# Nanobody design against an RNA-binding protein from Methanocella conradii

Target, an RNA-binding protein from Methanocella conradii (possibly one domain of it): MCELAVFINENGTSRRVARSIVRAEAGGGCTSLLGSGGTVIKIEGAIIVRLDVIENELMLEMLNKSKP

Starting nanobody, numbered sequentially like the target: QVQLVESGGGLVQAGGSLRLSCAVSGRISSNAIFGWFRQAPGKEREFVATILTRYNITLYADSVKGRFTISRDTAKNMVFLQMNSLKIEDTALYYCAVRNDDDSEIDHDPSRFGYWGQGTQVTVSS

Folding the sequences together gives this model.
Amino acid sequence: MCELAVFINENGTSRRVARSIVRAEAGGGCTSLLGSGGTVIKIEGAIIVRLDVIENELMLEMLNKSKP
Amino acid sequence: QVQLVESGGGLVQAGGSLRLSCAVSGRISSNAIFGWFRQAPGKEREFVATILTRYNITLYADSVKGRFTISRDTAKNMVFLQMNSLKIEDTALYYCAVRNDDDSEIDHDPSRFGYWGQGTQVTVSS
């Protein structure tokens, strides 16, 4: 089973924020991730910038700083 | 050390709304994960919602998706749970918790959370 590790690239630094991801949808300034166990992760202000199916990695970037 | 104090619980009719607050004190990692968990009498503690401090990343249990919203006010050191469309099965003692380390991966496993509040009771009546 191909499950993705998801990273956020911020200021040249990549950090893993999720793993075991089987679906990613981006739109409306938000990225939603579905885990293999059925959990849903929502990331506001993130866009998808790269998918590597050889390494099973998804790279996101933040559009704007988070607000309170 | 980290301390968490919940407030905002109470009695509410089914279909109503309630907002829980968690006051946070102590040193918090920029990668900390805050979460709301709940426990009904005779049941195991269950995950409700978590939020990663560094980014706007949230994770919700299926049973509350679309009805509950976790949020954080970093300037006030507060974490919130907005609960809408409340159901009788939402009745439980609600806990605020934090995983205070440098791991940036979002999580919902209660065994990963090292600091817990005392809980605030939410009771939903028909």
């Amino acid at each position: 089973m191909c499950e993705l590790a998801v990273f956020i690239n911020e200021n040249g630094t990549s950090r893993r924020v999720a793993r075991s991801i089987v679906r990613a949808e981006a739109g409306g300034g938000c990225t939603s991730l579905l885990g293999s166990g059925g959990t849903v992760i929502k990331i506001e202000g993130a866009i998808i910038v790269r998918l590597d199916v050889i390494e099973n990695e998804l790279m996101l970037e933040m559009l704007n700083k988070s607000k309170p | 050390q980290v301390q968490l104090v919940e407030s905002g619980g109470g009695l509410v009719q089914a279909g109503g709304s309630l907002r829980l607050s968690c006051a946070v004190s102590g040193r918090i990692s920029s990668n900390a994960i805050f979460g709301w968990f709940r426990q009904a009498p005779g049941k195991e503690r269950e995950f409700v919602a978590t939020i990663l401090t560094r980014y706007n990343i949230t994770l919700y249990a299926d049973s509350v998706k679309g009805r509950f919203t976790i949020s954080r006010d970093t300037a006030k050191n507060m974490v919130f749970l907005q609960m809408n469309s409340l159901k009788i099965e939402d009745t439980a003692l609600y806990y605020c918790a934090v995983r205070n380390d440098d791991d940036s991966e979002i999580d919902h496993d209660p065994s990963r959370f090292g600091y817990w509040g005392q809980g605030t009771q939410v009771t939903v009546s028909s």

Every structure and binding outcome here comes from computation, not measurement.

## 1. Ile57→Tyr/Leu59→Ser

The baseline, meaning the best design so far, is the starting nanobody. In its CDR2 loop, Ile57 packs against target Val17 and Ile43, and Leu59 against target Thr39, Val40 and Ile41. Does the Ile57→Tyr/Leu59→Ser candidate bind less well than the baseline?

Prediction: Yes, far less well. No reliable complex emerges. Tyrosine may crowd the hydrophobic patch, serine may cover too little of it, or both.

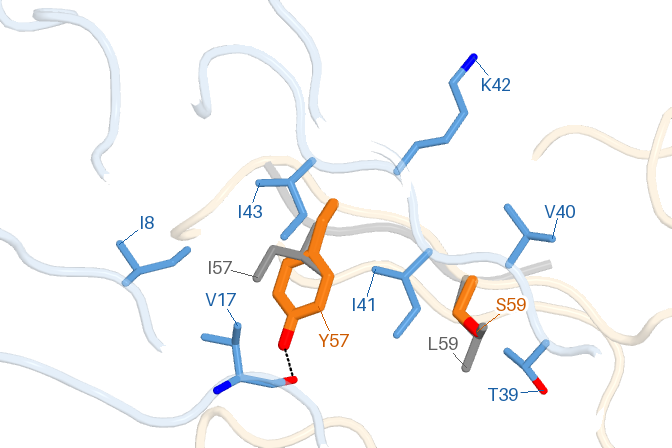
Ile57→Tyr/Leu59→Ser near target Val17, Ile41 and Ile43, with old side chains gray, new ones orange and target residues blue. Only one of the repeated predictions is pictured each time, with dashes for its possible hydrogen bonds; the text follows the consensus of the predictions, so the two can differ.

## 2. Ser104→Glu

In CDR3, Ser104 rests on target Arg15 and hydrogen-bonds to the backbone of target Arg16. Would Ser104→Glu hurt the binder's grip?

Prediction: Yes, it would weaken binding. The binding position becomes uncertain. An acid looks attractive beside arginines, but the longer side chain may not fit the loop as it stands.

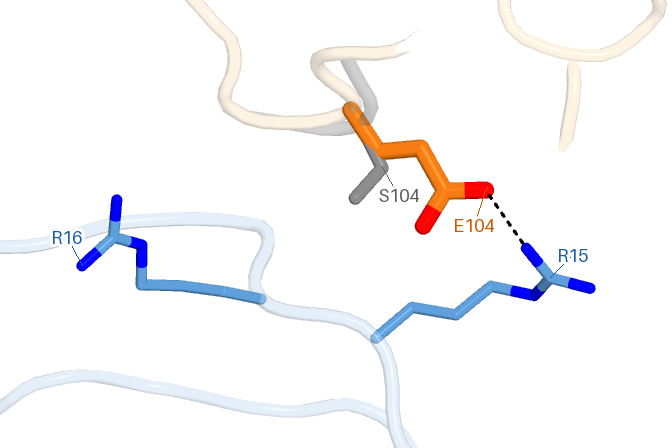
Ser104→Glu near target Arg15 and Arg16.

## 3. Asn56→Leu

Asn56 in CDR2 only grazes target Lys42, Ile43 and Glu44. Does Asn56→Leu hurt binding?

Prediction: No, binding is essentially unchanged. Leu56 packs against target Glu44 and forms a backbone hydrogen bond with it, while binder Leu59 loses target Val40. Gain and loss may cancel, and Asn56 stays.

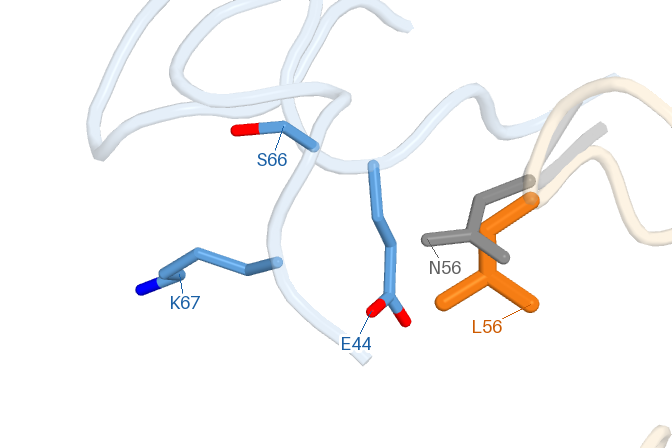
Asn56→Leu near target Glu44, Ser66 and Lys67.

## 4. Thr58→Ser/Leu59→Thr

Thr58 shares a backbone hydrogen bond with target Lys42, and Leu59 lies along the same strand at Thr39, Val40 and Ile41. Would Thr58→Ser/Leu59→Thr make the binder better?

Prediction: Probably, yes, and this candidate becomes the baseline. Ser58 keeps the backbone bond, while Thr59 touches only target Ile41. Binder Arg54 leaves its packing against the like-charged target Arg15 and gains a salt bridge to Glu10. Binder Tyr55 and Asp62 gain packing on target Glu10 and Gly38 respectively, although binder Glu105 loses its backbone bond to Arg16. Smaller side chains may let CDR2 settle better, but neither mutation can be credited alone.

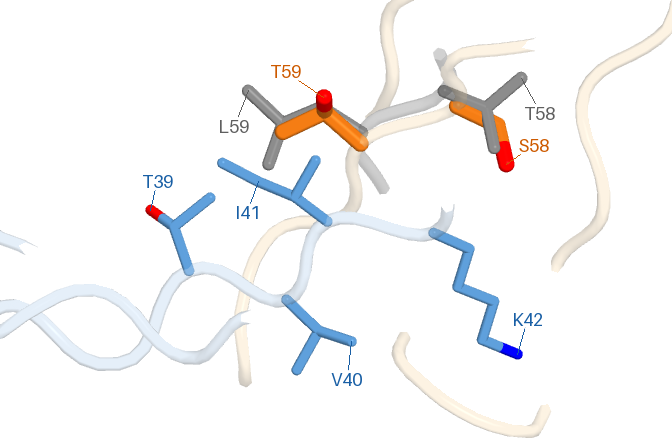
Thr58→Ser/Leu59→Thr beside target Thr39, Val40, Ile41 and Lys42.

## 5. Asp109→Glu

Asp109 in CDR3 has no lasting contact with the target. In your opinion, does Asp109→Glu push affinity up or down?

Prediction: Neither direction, it seems. Glu109 also stays clear of the target and keeps the same charge, which probably explains the indifference. The baseline stands.

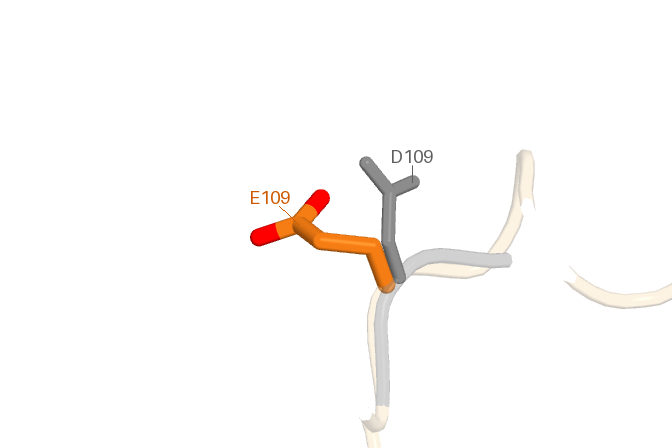
Asp109→Glu, with no target residue close enough to draw.

## 6. Ser58→Met/Thr59→Phe

Ser58 bonds through its backbone to target Lys42, and Thr59 touches target Ile41. Is Ser58→Met/Thr59→Phe neutral for binding?

Prediction: No, it is strongly detrimental. The model finds no convincing placement. Backbone pairing needs a close approach, which the added bulk may obstruct.

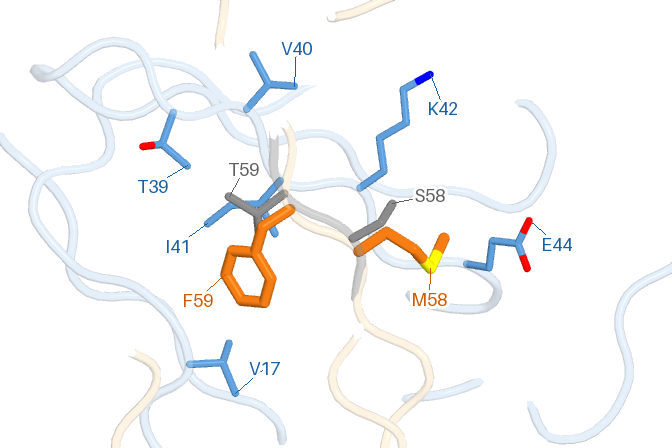
Ser58→Met/Thr59→Phe near target Val40, Ile41 and Lys42.

## 7. Thr59→Phe/Ser104→Asp

Thr59 sits against target Ile41, while Ser104 hydrogen-bonds to the backbone of target Arg16. Does the Thr59→Phe/Ser104→Asp candidate bind less well than the baseline?

Prediction: Yes, far less well. Again the complex is uncertain. Phe59 is shared with the previous candidate, casting suspicion on its large ring, though Asp104 could also contribute.

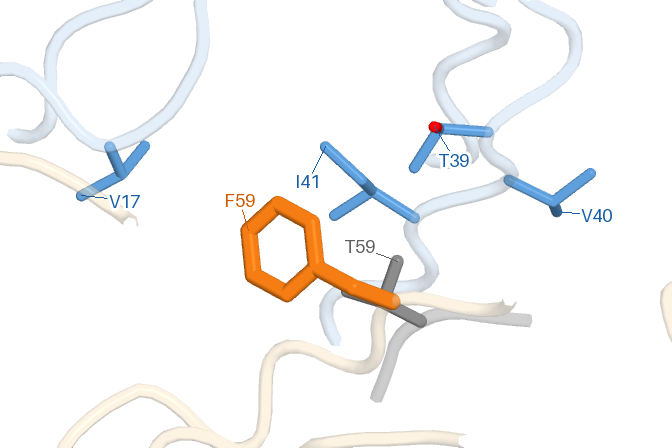
Thr59→Phe near target Thr39, Val40 and Ile41.

## 8. Ile57→Met/Asp109→Glu

Ile57 covers target Val17 and Ile43, while Asp109 has no steady partner. Would Ile57→Met/Asp109→Glu hurt the binder's grip?

Prediction: No, it would improve it, and both mutations join the baseline. Met57 keeps those contacts and reaches target Ile41 too, although binder Ile106 loses Val17 and Ile41, and binder Tyr55 loses Arg15. Glu109 remains out of contact and was neutral alone, so methionine is the likely cause. Its flexible, unbranched chain may follow the hydrophobic surface more closely.

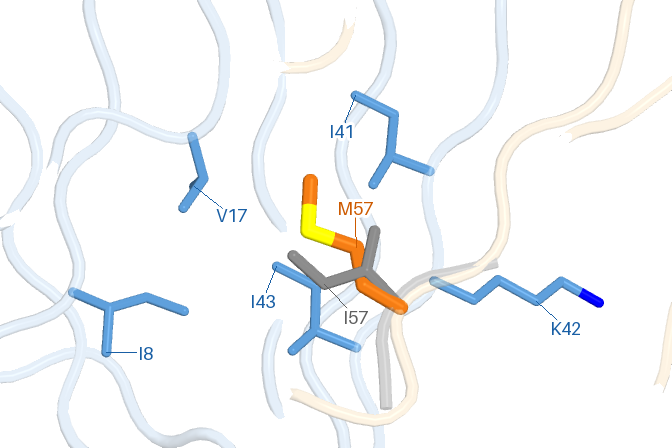
Ile57→Met among target Val17, Ile41 and Ile43.

## 9. Ser104→Glu/Pro110→Asn

Ser104 still bonds to the backbone of target Arg16, and Pro110 in CDR3 makes no regular target contact. Does Ser104→Glu/Pro110→Asn hurt binding?

Prediction: Yes, it hurts. Glu104 packs against target Arg15 and forms a salt bridge with it, while Asn110 finds no partner. The bridge may not repay the loss of serine's hydrogen bond or proline's rigidity.

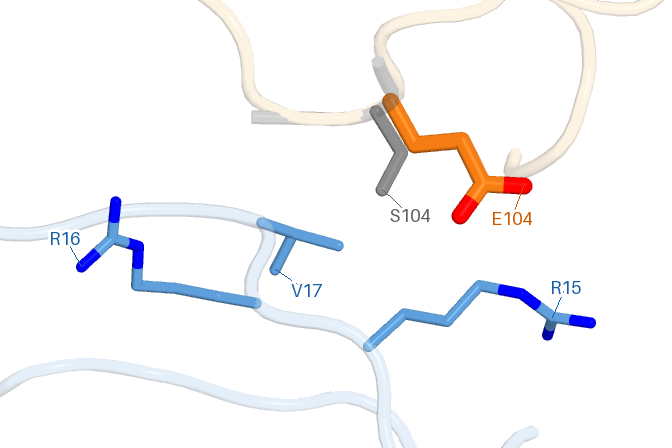
Ser104→Glu near target Arg15, Arg16 and Val17.

## 10. Ser104→Glu/Glu105→Asp

Beside Ser104 and its bond to target Arg16, Glu105 packs against target Arg16, Val17 and Arg19 and forms salt bridges with those arginines. Would Ser104→Glu/Glu105→Asp make the binder better?

Prediction: Probably, yes, giving a new baseline. Asp105 keeps the salt bridges, while Glu104 merely brushes target Arg15. Binder Asp101 now bridges to Arg15, and binder Lys65 hydrogen-bonds to the backbone of target Gly38. Binder Tyr55 trades target Glu10 for Arg15, and binder Phe47 loses Thr39. Since Glu104 fared worse in earlier candidates, the shorter acid next door may let the loop accommodate it, but Asp105 is not tested alone.

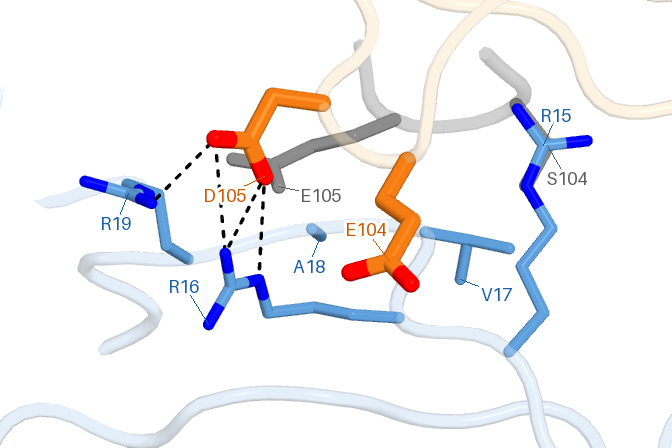
Ser104→Glu/Glu105→Asp near target Arg15, Arg16 and Arg19.

## 11. Met57→Ile/Ser58→Thr

Met57 spans target Val17, Ile41 and Ile43, and Ser58 hydrogen-bonds to the backbone of target Lys42. Which way do you think Met57→Ile/Ser58→Thr moves affinity?

Prediction: Down. Ile57 misses target Ile41, and Thr58 retains only the backbone-to-backbone bond. Binder Tyr55 also loses target Met62, and binder Lys65 loses Gly38. Restoring these branched starting residues appears to loosen the CDR2 fit, so Met57 and Ser58 stay.

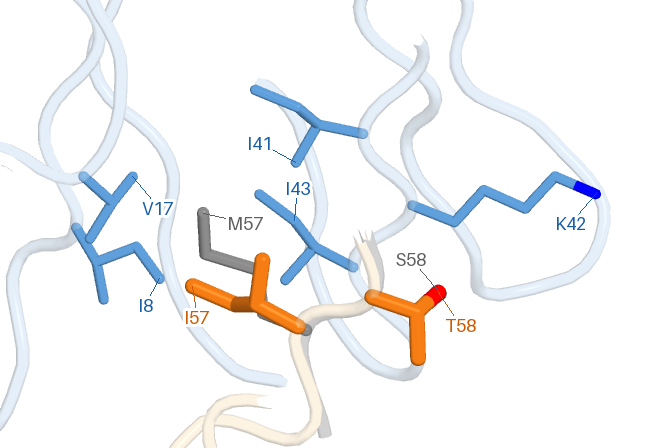
Met57→Ile/Ser58→Thr near target Val17, Ile41, Lys42 and Ile43.

## 12. Phe34→Tyr/Thr59→Leu

Phe34 in CDR1 has no steady target contact, while Thr59 touches target Ile41. Is Phe34→Tyr/Thr59→Leu neutral for binding?

Prediction: No, it is strongly detrimental. Tyr34 stays out of contact, and Leu59 touches target Thr39 as well as Ile41. Binder Tyr55 swaps target Arg15 for a hydrogen bond to Glu10, and the links from binder Lys65 and Asp101 disappear. Leucine may shift the binder, or tyrosine's hydroxyl may disturb its internal packing.

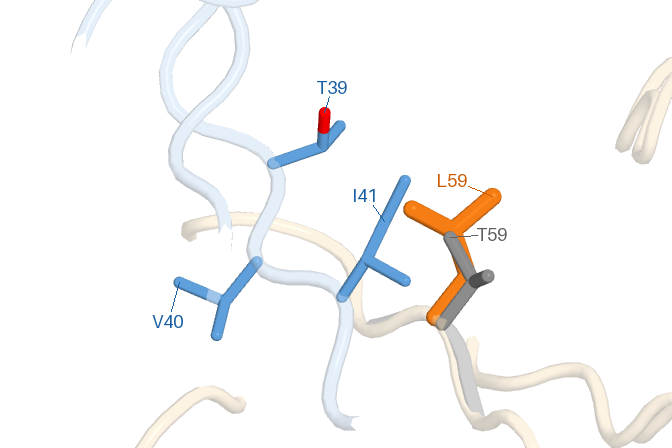
Thr59→Leu beside target Thr39, Val40 and Ile41.

## 13. Pro110→Asn/Arg112→Gly

Neither Pro110 nor Arg112 in CDR3 steadily touches the target. Does the Pro110→Asn/Arg112→Gly candidate bind less well than the baseline?

Prediction: Yes, far less well. The replacements do not touch it either, yet binder Asp101 loses target Arg15 and binder Lys65 loses Gly38. New contacts from binder Phe47, Tyr55 and Glu104 do not compensate. Removing proline and adding glycine may make CDR3 too flexible.

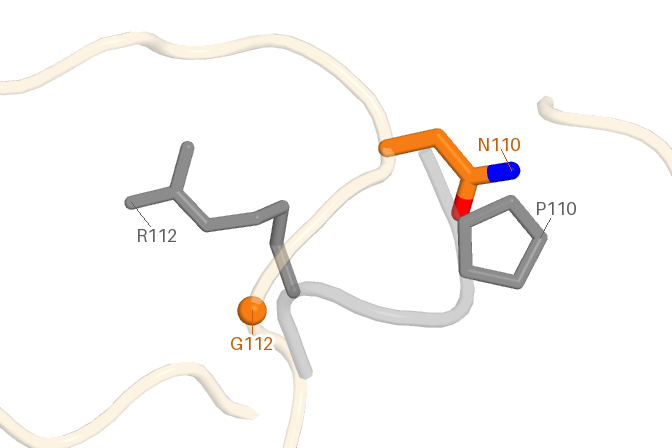
Pro110→Asn/Arg112→Gly, with the old binder laid onto the new pose and no target residue close enough to draw.

## 14. Thr59→Leu/Phe113→Asn

Thr59 rests on target Ile41, while Phe113 in CDR3 has no regular target partner. Would Thr59→Leu/Phe113→Asn hurt the binder's grip?

Prediction: Yes, it would greatly weaken binding. Leu59 adds target Thr39, binder Tyr55 regains Glu10, and Asn113 stays out of contact. These contacts do not explain the drop. Phe113 may support the loop from within, though leucine could share the blame.

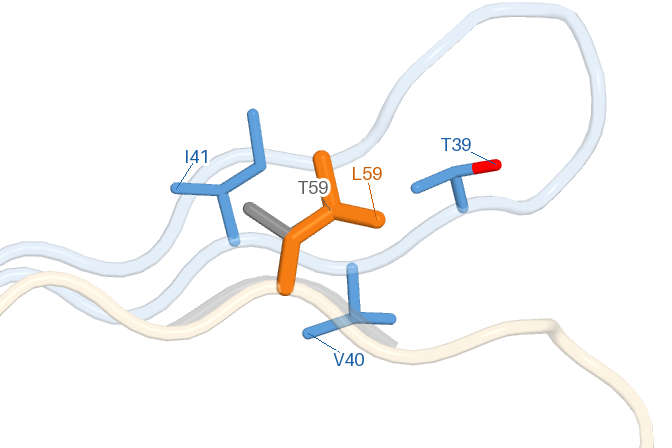
Thr59→Leu near target Thr39, Val40 and Ile41.

## 15. Ser30→Gly/Thr59→Leu

Ser30 in CDR1 lacks a steady target contact, and Thr59 meets target Ile41. Does Ser30→Gly/Thr59→Leu hurt binding?

Prediction: Yes, badly. No dependable complex is found. Each return to Leu59 has accompanied a large drop, suggesting that threonine suits this interface better. However, another mutation was always present, and here glycine could loosen CDR1.

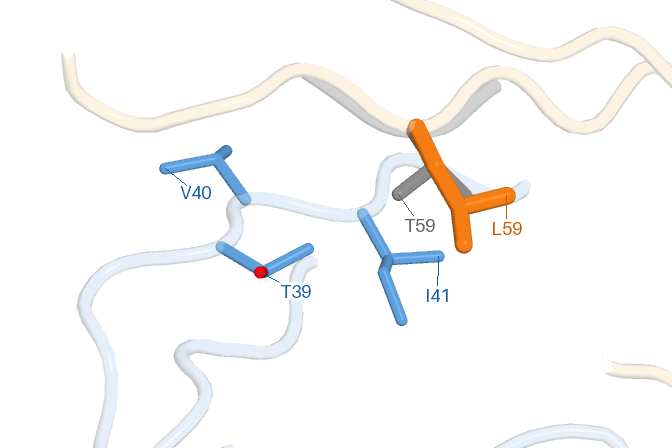
Thr59→Leu with target Thr39, Val40 and Ile41.

## 16. Ala32→Val

Ala32 in CDR1 makes no lasting contact with the target. Would Ala32→Val make the binder better?

Prediction: Probably, yes, and it becomes the baseline. Val32 also stays off the target, while binder Asn56 loses a hydrogen bond to target Glu44 and binder Asp105 loses its bridge to Arg19. The contacts offer no explanation for the gain, though valine might firm up packing between the binder's loops.

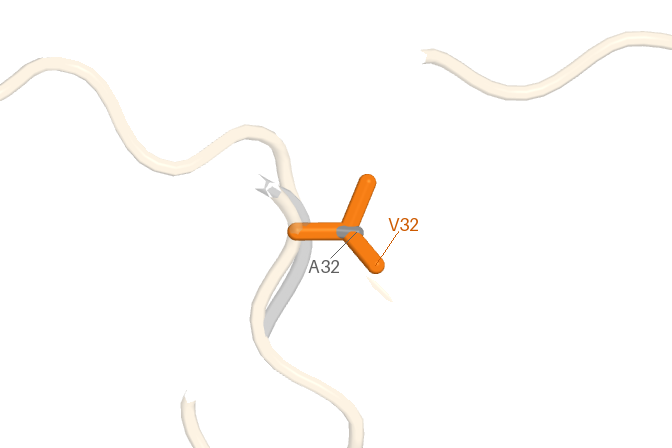
Ala32→Val, with no target residue close enough to draw.

## What the predictions favor

The best design carries Ala32→Val/Ile57→Met/Thr58→Ser/Leu59→Thr/Ser104→Glu/Glu105→Asp/Asp109→Glu. It has a confidently modelled interface and is predicted to bind far better than the start.

Final sequence: QVQLVESGGGLVQAGGSLRLSCAVSGRISSNVIFGWFRQAPGKEREFVATILTRYNMSTYADSVKGRFTISRDTAKNMVFLQMNSLKIEDTALYYCAVRNDDDEDIDHEPSRFGYWGQGTQVTVSS

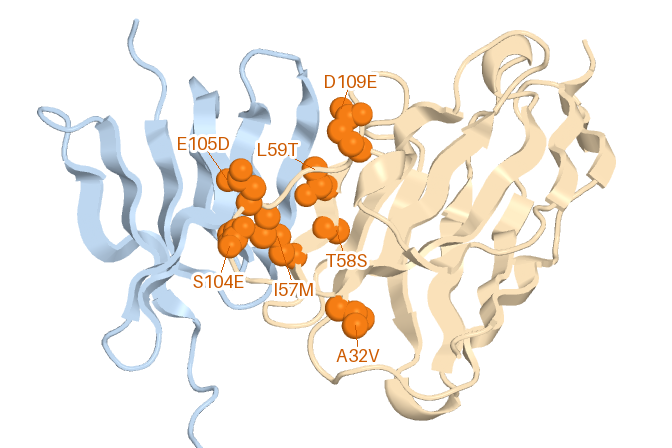
The final complex, with the target pale blue, the binder pale orange and side chains that differ from the start as orange spheres.

The predictions favor a binder that covers the target's hydrophobic strand surface while pairing with a strand's backbone. Aromatic Tyr55 covers target Ile8, Val17 and Met62, and flexible Met57 spans target Val17, Ile41 and Ile43. Binder Ser58 and Tyr60 form backbone bonds with target Lys42 and Val40, and small side chains appear to suit positions 58 and 59. Framework residues Asp62 and Lys65 extend the interface to target Gly38.

Around this patch, the models favor well-placed opposite charges. Binder Arg54 pairs with target Glu10, Asp101 and Asp103 with target Arg15, and Asp105 with target Arg16. Binder Ile106 adds packing against target Arg15 and Val17. Charge alone seems insufficient, since Glu104 appears in an improvement only when introduced with Asp105.

The predictions argue against aromatic rings at binder positions 57 and 59, and against restoring Leu59, although all of these come from paired mutations. They also suggest keeping Phe34, Pro110, Arg112 and Phe113, which may support the binding loops without touching the target, and they favor valine over alanine at position 32.